A lysine in a loop of the target, a cyclic nucleotide-binding domain-containing protein from Hyphomicrobiales, placed a positive charge at the edge of a largely hydrophobic site. An 84-residue minibinder met this site with its second and third helices. The structures here were modeled rather than measured, and every effect on binding is a prediction drawn from them.

Target sequence: MTIEKCINEYDASEMIFEEGSTGRELFVVLDGKVDIVKNSGADRTVIVTLGKGEFFGEMAVIDGSARSASAVAAIAGTRVMRINHARFVYLVSQQPAFALMIMDALSKRLRASNAVNFRTAAP

Starting binder sequence: SEPERLEREHERLYRALAAGSINRADALIEAVLLATEMGAALERMIEEAGRSERRRREARRFARRIEEMNRELRPLIHRAWAGQ

Modelled complex:
């Protein structure tokens, strides 16, 4: 496998993967921006915008679940690297810091979610 | 050759990390790309070696070199991440 075969480039608004789809790869933003988008009734909501060096799609690789949100290139020329499960395990075995980066990102998302829930629950 | 190119890429990344002249996002990307390329190159060497003992020895030497290169980078990558 050559590295070029695992790098994709996208135009603005182009879908990387769709909420509910089945996929076995996670991604790293090499350049550009990626919007994580969730349907809420009839509306689409950008949950977070990810930049260079950030990971997405990791939950499907970790637990095998369907995609919990859509990933959409926010700007033209966005480049991502696709990493399947076996490659992810290999990368972590060589550089454990990659796992810590994923866990840190998830921890920050969890804290942000708790802060929102706390505020919305207050009368 | 591919092993020699990857050695040069490793040295470049090592120096940038050691000097602190590379930002965290670039460091992460370069480390992921390099580790991926080294793994892929080793896979190709093993596949192309077939039953040749000489080529299998070459692949094993490169595998050990990859382990050394990754070990050299590991504390530097960790420091770059932890030193936010």
């Amino acid at each position: 496998m050559t590295i070029e075969k695992c790098i994709n480039e996208y135009d603005a608004s182009e879908m990387i993967f769709e909420e509910g789809s089945t996929g076995r790869e996670l991604f790293v933003v090499l350049d550009g921006k990626v919007d994580i988008v969730k349907n809420s009734g009839a509306d689409r909501t950008v949950i977070v915008t990810l930049g260079k060096g950030e990971f997405f799609g990791e939950m499907a690789v970790i637990d095998g679940s369907a995609r919990s949100a859509s990933a959409v290139a926010a700007i033209a020329g966005t480049r991502v690297m696709r990493i399947n499960h076996a490659r992810f395990v290999y990368l972590v075995s060589q550089q454990p810091a990659f796992a810590l980066m994923i866990m840190d990102a998830l921890s920050k998302r969890l804290r942000a979610s708790n802060a929102v829930n706390f505020r919305t629950a207050a009368p | 050759s591919e092993p020699e190119r990857l050695e040069r890429e490793h040295e470049r990344l090592y120096r940038a990390l050691a000097a602190g002249s590379i930002n965290r996002a670039d460091a992460l990307i370069e480390a992921v790309l390099l580790a991926t390329e080294m793994g892929a190159a080793l896979e190709r060497m093993i596949e192309e070696a077939g039953r040749s003992e000489r080529r299998r020895r070459e692949a094993r030497r490169f595998a050990r070199r990859i382990e050394e290169m990754n070990r050299e980078l590991r504390p530097l990558i960790h420091r770059a991440w932890a030193g936010q």

Each mutant carried one mutation and was compared with the template, meaning the best design up to that point. The starting binder was the first template.

W81Q changed the binder's Trp81, on helix 3, which lay against the target's Leu100, Met101 and Asp104. The model suggested that the mutation left affinity lower than before. Gln81 only grazed target Ala97, and binder Ile77 lost its contact with target Gln95. A narrow, polar amide was probably a poor substitute for a broad ring over leucine and methionine.

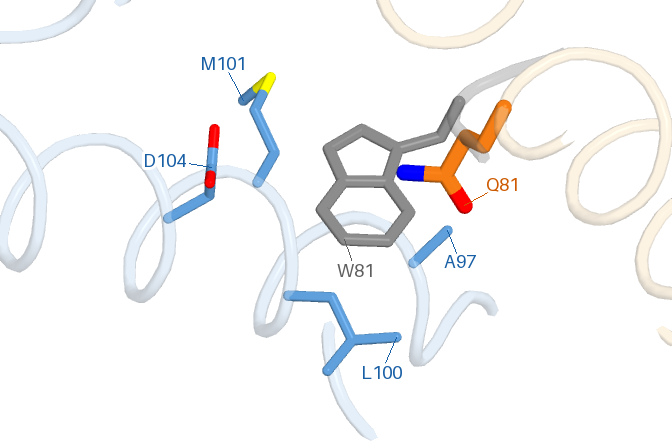
W81Q is shown with the old side chain in gray, the new one in orange, and target Ala97, Leu100, Met101 and Asp104 in blue. These views use one predicted model apiece and draw its polar contacts as dashes; the description keeps to bonds found in a majority of the models.

D26P replaced Asp26 on the binder's helix 2, which formed a salt bridge with target Lys52. Predicted binding after the mutation was worse than that of the template. Pro26 made no lasting contact with the target, and neighboring binder Ala25 also came away from Lys52. Both the missing charge pair and proline's constraint on the backbone may have contributed.

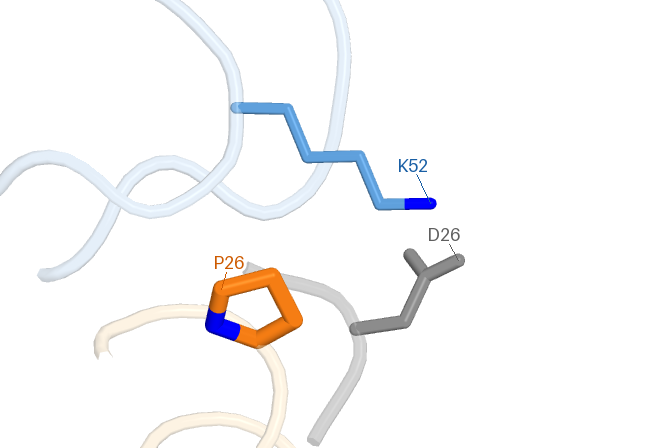
D26P is shown beside target Lys52.

L73P altered binder Leu73, a helix 3 residue that only brushed target Gln95. According to the prediction, the mutation likely disfavored complex formation. Pro73 touched Gln95 just as lightly, but the surrounding interface shifted, gaining some contacts and losing those of binder Ala25 with target Lys52 and binder Ile77 with Gln95. Proline lacks the backbone amide hydrogen that a helix uses, so it may have distorted helix 3.

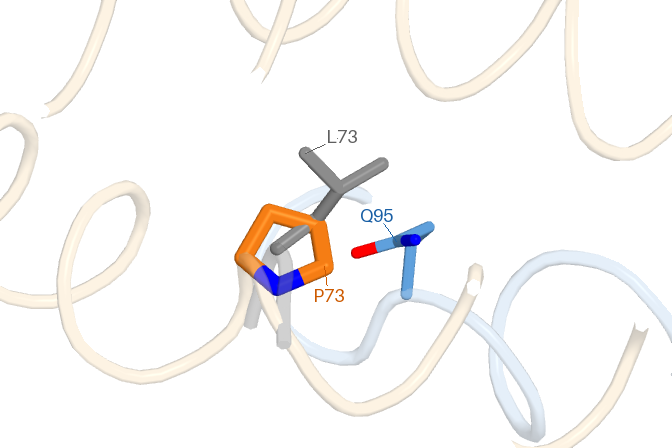
L73P is shown beside target Gln95.

I29G removed the side chain of binder Ile29, on helix 2, which nestled against target Leu30, Lys52 and Gly53. The mutant was evaluated for binding, and the computed call was strongly unfavorable. Gly29 held none of those contacts. It probably left a gap where nonpolar surface had been buried, and glycine's flexibility may also have loosened the helix.

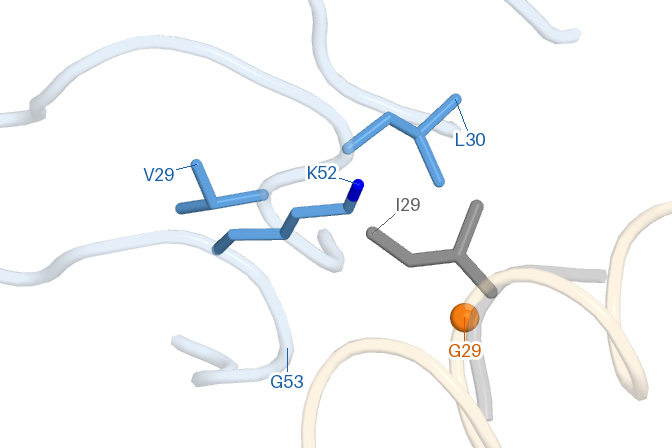
I29G is shown with the target's Val29, Leu30, Lys52 and Gly53.

W81F exchanged binder Trp81, which covered target Leu100, Met101 and Asp104, for phenylalanine. With this mutation applied, binding was expected to stay about flat, and the template kept tryptophan. Phe81 rested on target Ala97 and Met101. Set beside the glutamine mutant, this suggested that a hydrophobic ring near Met101 mattered more than tryptophan's exact footprint.

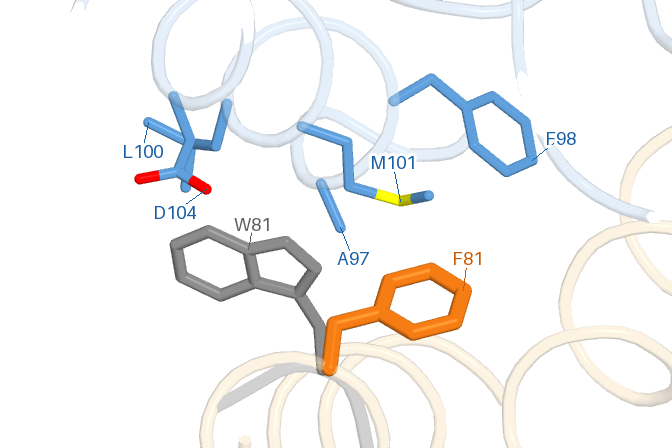
W81F is shown with target Ala97, Phe98, Leu100, Met101 and Asp104.

E43F replaced Glu43, on the binder's helix 2, which made glancing contact with target Arg87. The model put the mutant's affinity far below the template's. The mutant could not be placed reliably on the target, so its contacts offered no explanation. Losing a negative charge near the arginine, or disturbing the binder's fold with a bulky ring, were both possible causes.

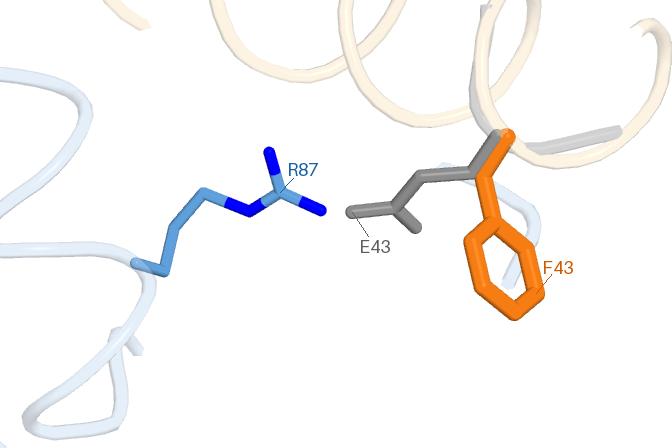
E43F is shown near target Arg87, with the mutant laid onto the template's pose.

L28I changed binder Leu28, on helix 2, which sat among target Gly53, Phe55, Phe98 and Met101. Modeled binding after the mutation was better than that of the template, and this mutant became the new template. Ile28 kept contact with only Phe55 and Met101, so broader contact did not account for the gain. Isoleucine has the same volume as leucine but branches closer to the backbone, a shape that may have fitted this hydrophobic patch more comfortably.

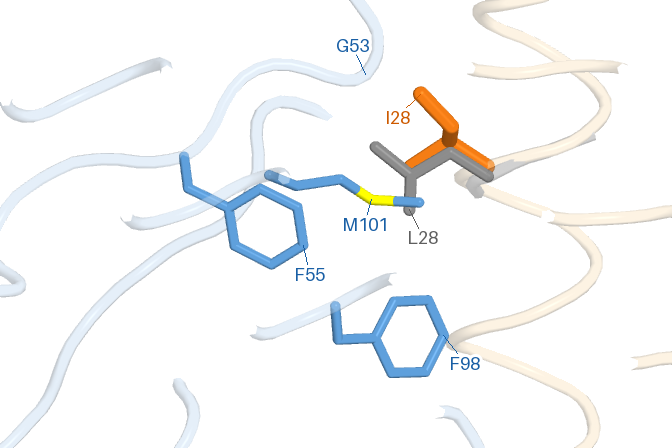
L28I is shown with target Gly53, Phe55, Phe98 and Met101.

A82F enlarged Ala82, on the binder's helix 3, which had no consistent contact with the target. The mutation was predicted to disfavor complex formation. Phe82 reached target Leu100, while a salt bridge that binder Glu43 made with target Arg87 in this template disappeared. The ring may have tilted the binder, gaining a local contact at the expense of a distant one.

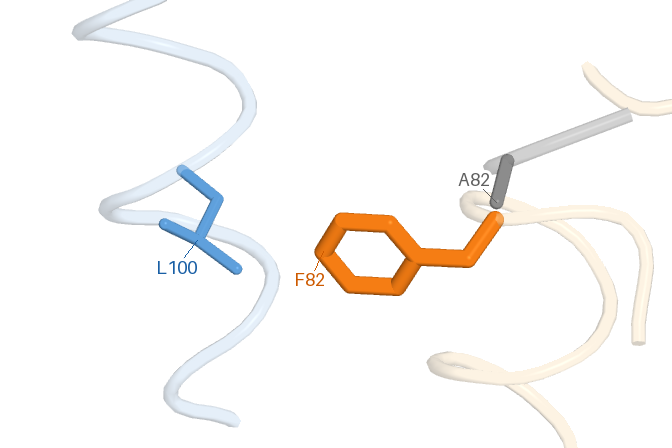
A82F is shown beside target Leu100.

E67R reversed the charge of binder Glu67, on helix 3, which skimmed target Gln94. Its computed effect on binding was neutral, and the mutation was not kept. Arg67 found no regular partner on the target, which suggested that charge at this peripheral position mattered little.

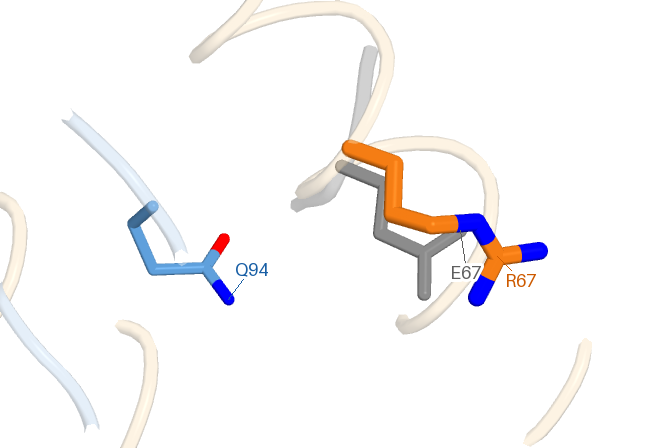
E67R is shown beside target Gln94.

A25T changed Ala25, on the binder's helix 2, which leaned on target Lys52. With threonine in place, predicted binding stayed roughly level, so the template was unchanged. Thr25 only just reached target Gly53. Nearby, binder Ile28 traded target Phe55 for Ala97 and Phe98, and binder Ile29 lost target Leu30. The gains and losses of this rearrangement appeared to cancel.

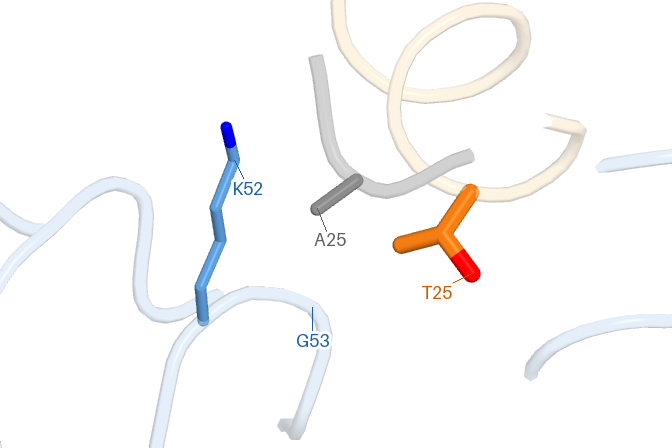
A25T is shown with target Lys52 and Gly53.

L73H put histidine in place of binder Leu73, whose contact with target Gln95 was marginal. The model suggested that affinity ended up lower than before. His73 remained at the fringe of Gln95, but binder Ala25, Ala31 and Ile77 lost their respective contacts with target Lys52, Phe98 and Gln95. The proline mutant had lost the same ones, so leucine probably acted indirectly, helping to hold the binder's helices in position.

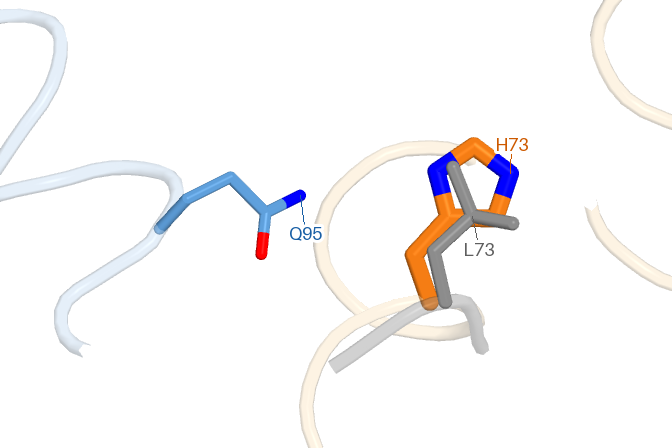
L73H is shown beside target Gln95.

I29V took one carbon from binder Ile29, which touched target Leu30, Lys52 and Gly53. The mutant's predicted binding was better than the template's, and I29V was carried forward alongside L28I. The valine still met Leu30 and Lys52 but no longer Gly53, and binder Ile28 came off target Phe55. Given the glycine result, the position seemed to need a nonpolar side chain, with isoleucine perhaps a little long for the space.

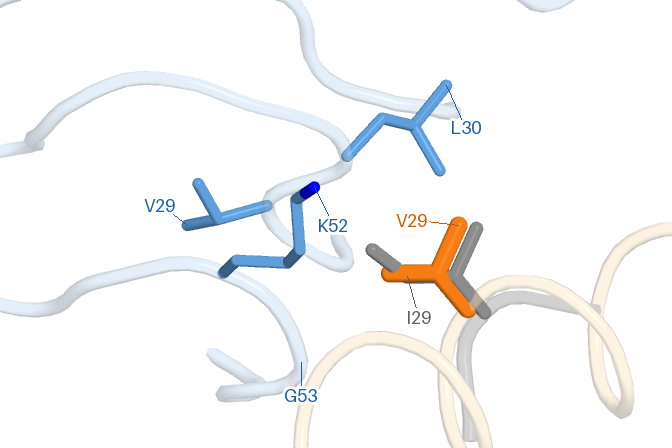
The binder's I29V is shown with the target's Val29, Leu30, Lys52 and Gly53.

I77L changed Ile77, on the binder's helix 3, which rested against target Gln95. In the model, the mutation likely disfavored complex formation. Leu77 rested against Gln95 too, so the contacts did not explain the difference.

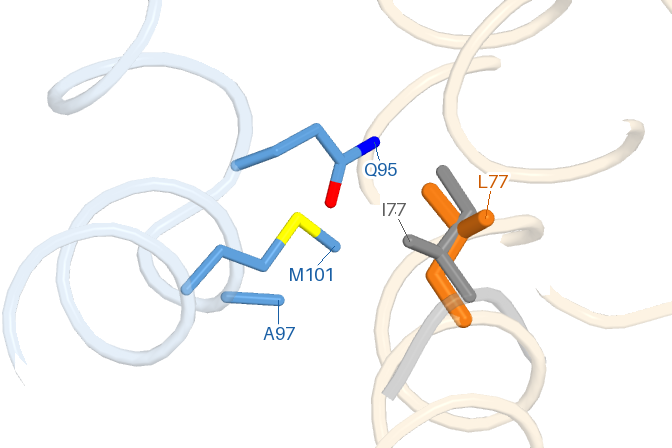
I77L is shown with target Gln95, Ala97 and Met101.

A35L extended binder Ala35, on helix 2, which scarcely reached target Tyr90 and Leu91. When the effect on binding was computed, the call was neutral, and the template kept alanine. Leu35 made a backbone hydrogen bond to Tyr90 and pressed against target Leu91, Gln94, Gln95 and Phe98, while binder Ala31 lost Phe98. The cost of accommodating the large side chain may have offset its added contacts.

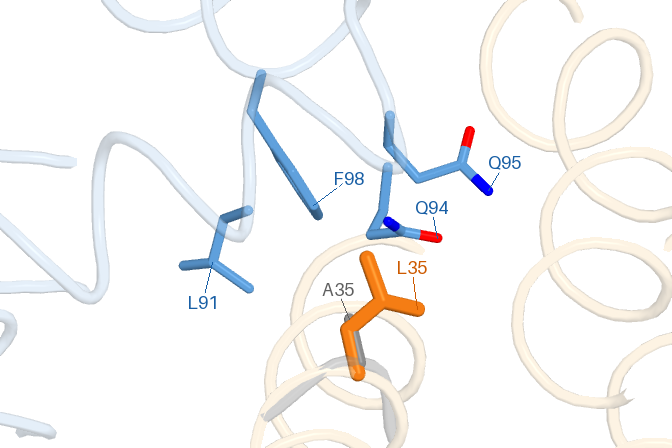
A35L is shown with target Leu91, Gln94, Gln95 and Phe98.

V29A shortened the binder's Val29, which lay on target Leu30 and Lys52. With this mutation applied, binding was expected to go down. Ala29 retained Lys52 but fell short of Leu30. Across the mutants at this position, valine appeared to be the best match, large enough to reach the target's leucine without crowding its surroundings.

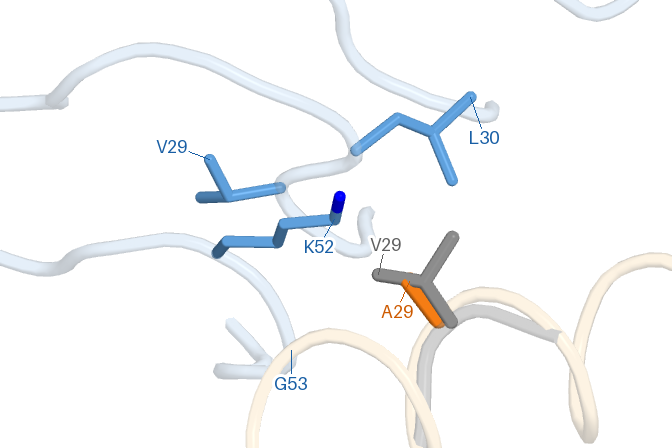
The binder's V29A is shown with the target's Val29, Leu30, Lys52 and Gly53.

E37D removed a methylene from Glu37, on the binder's helix 2, which contacted target Ile3. The model suggested that affinity stayed about where it was, and the mutation was not retained. Asp37 kept both the charge and the Ile3 contact, so the extra length was apparently unimportant.

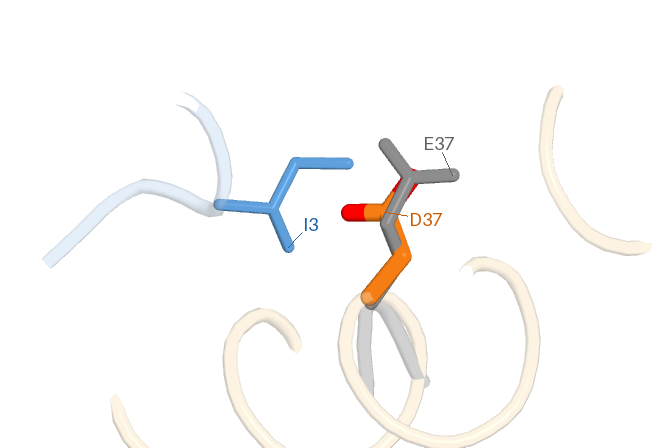
E37D is shown beside target Ile3.

A35V substituted valine for binder Ala35, still in faint contact with target Tyr90 and Leu91. Computed binding after the mutation was better than that of the template, and the mutation was kept. Val35 settled against target Leu91 and Gln94. It plausibly filled space that alanine left open, without the bulk of leucine.

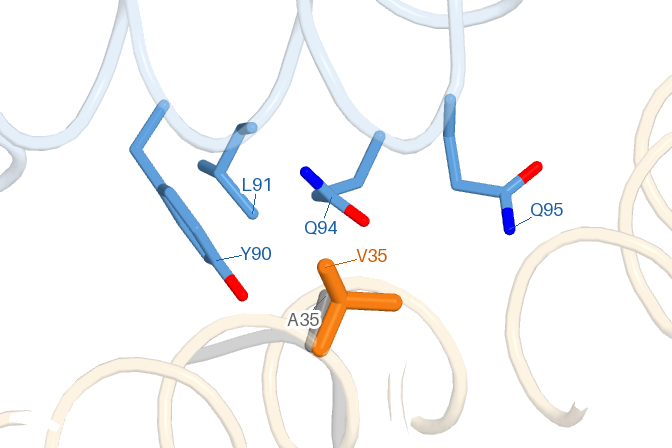
A35V is shown with target Tyr90, Leu91, Gln94 and Gln95.

The best design overall combined L28I, I29V and A35V, all on helix 2. Its predicted binding was far better than that of the starting binder, and its interface was modeled with confidence.

Final binder sequence: SEPERLEREHERLYRALAAGSINRADAIVEAVLLVTEMGAALERMIEEAGRSERRRREARRFARRIEEMNRELRPLIHRAWAGQ

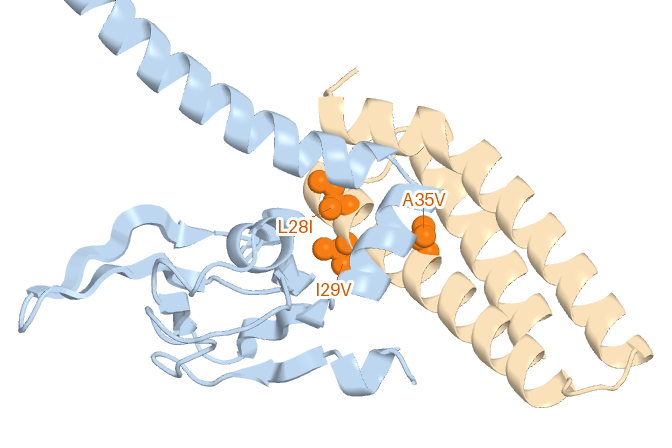
The whole final complex is shown with the target in pale blue, the binder in pale orange, and the side chains that differ from the start as orange spheres.

Taken together, the predictions favored a binder whose helix 2 presented closely sized hydrophobic side chains. In the final complex, binder Ile28 met target Gly53, Phe55 and Met101, binder Val29 met target Leu30 and Lys52, and binder Val35 met target Leu91 and Gln94. At the edge of this face, aspartate at binder position 26 paired with Lys52. On helix 3, the predictions favored leucine at 73, isoleucine at 77 against target Gln95, and an aromatic ring at 81 over target Met101. The binder's Val32, Leu33 and Thr36 added packing, and its Asn70 and Arg74 hydrogen bonded to target Gln94, though none of these was varied.

The predictions went against proline at binder positions 26 and 73, glycine or alanine at 29, the polar replacements tried at 73 and 81, and phenylalanine in place of Glu43 or Ala82. They favored a good match in size and branching over simply touching more of the target.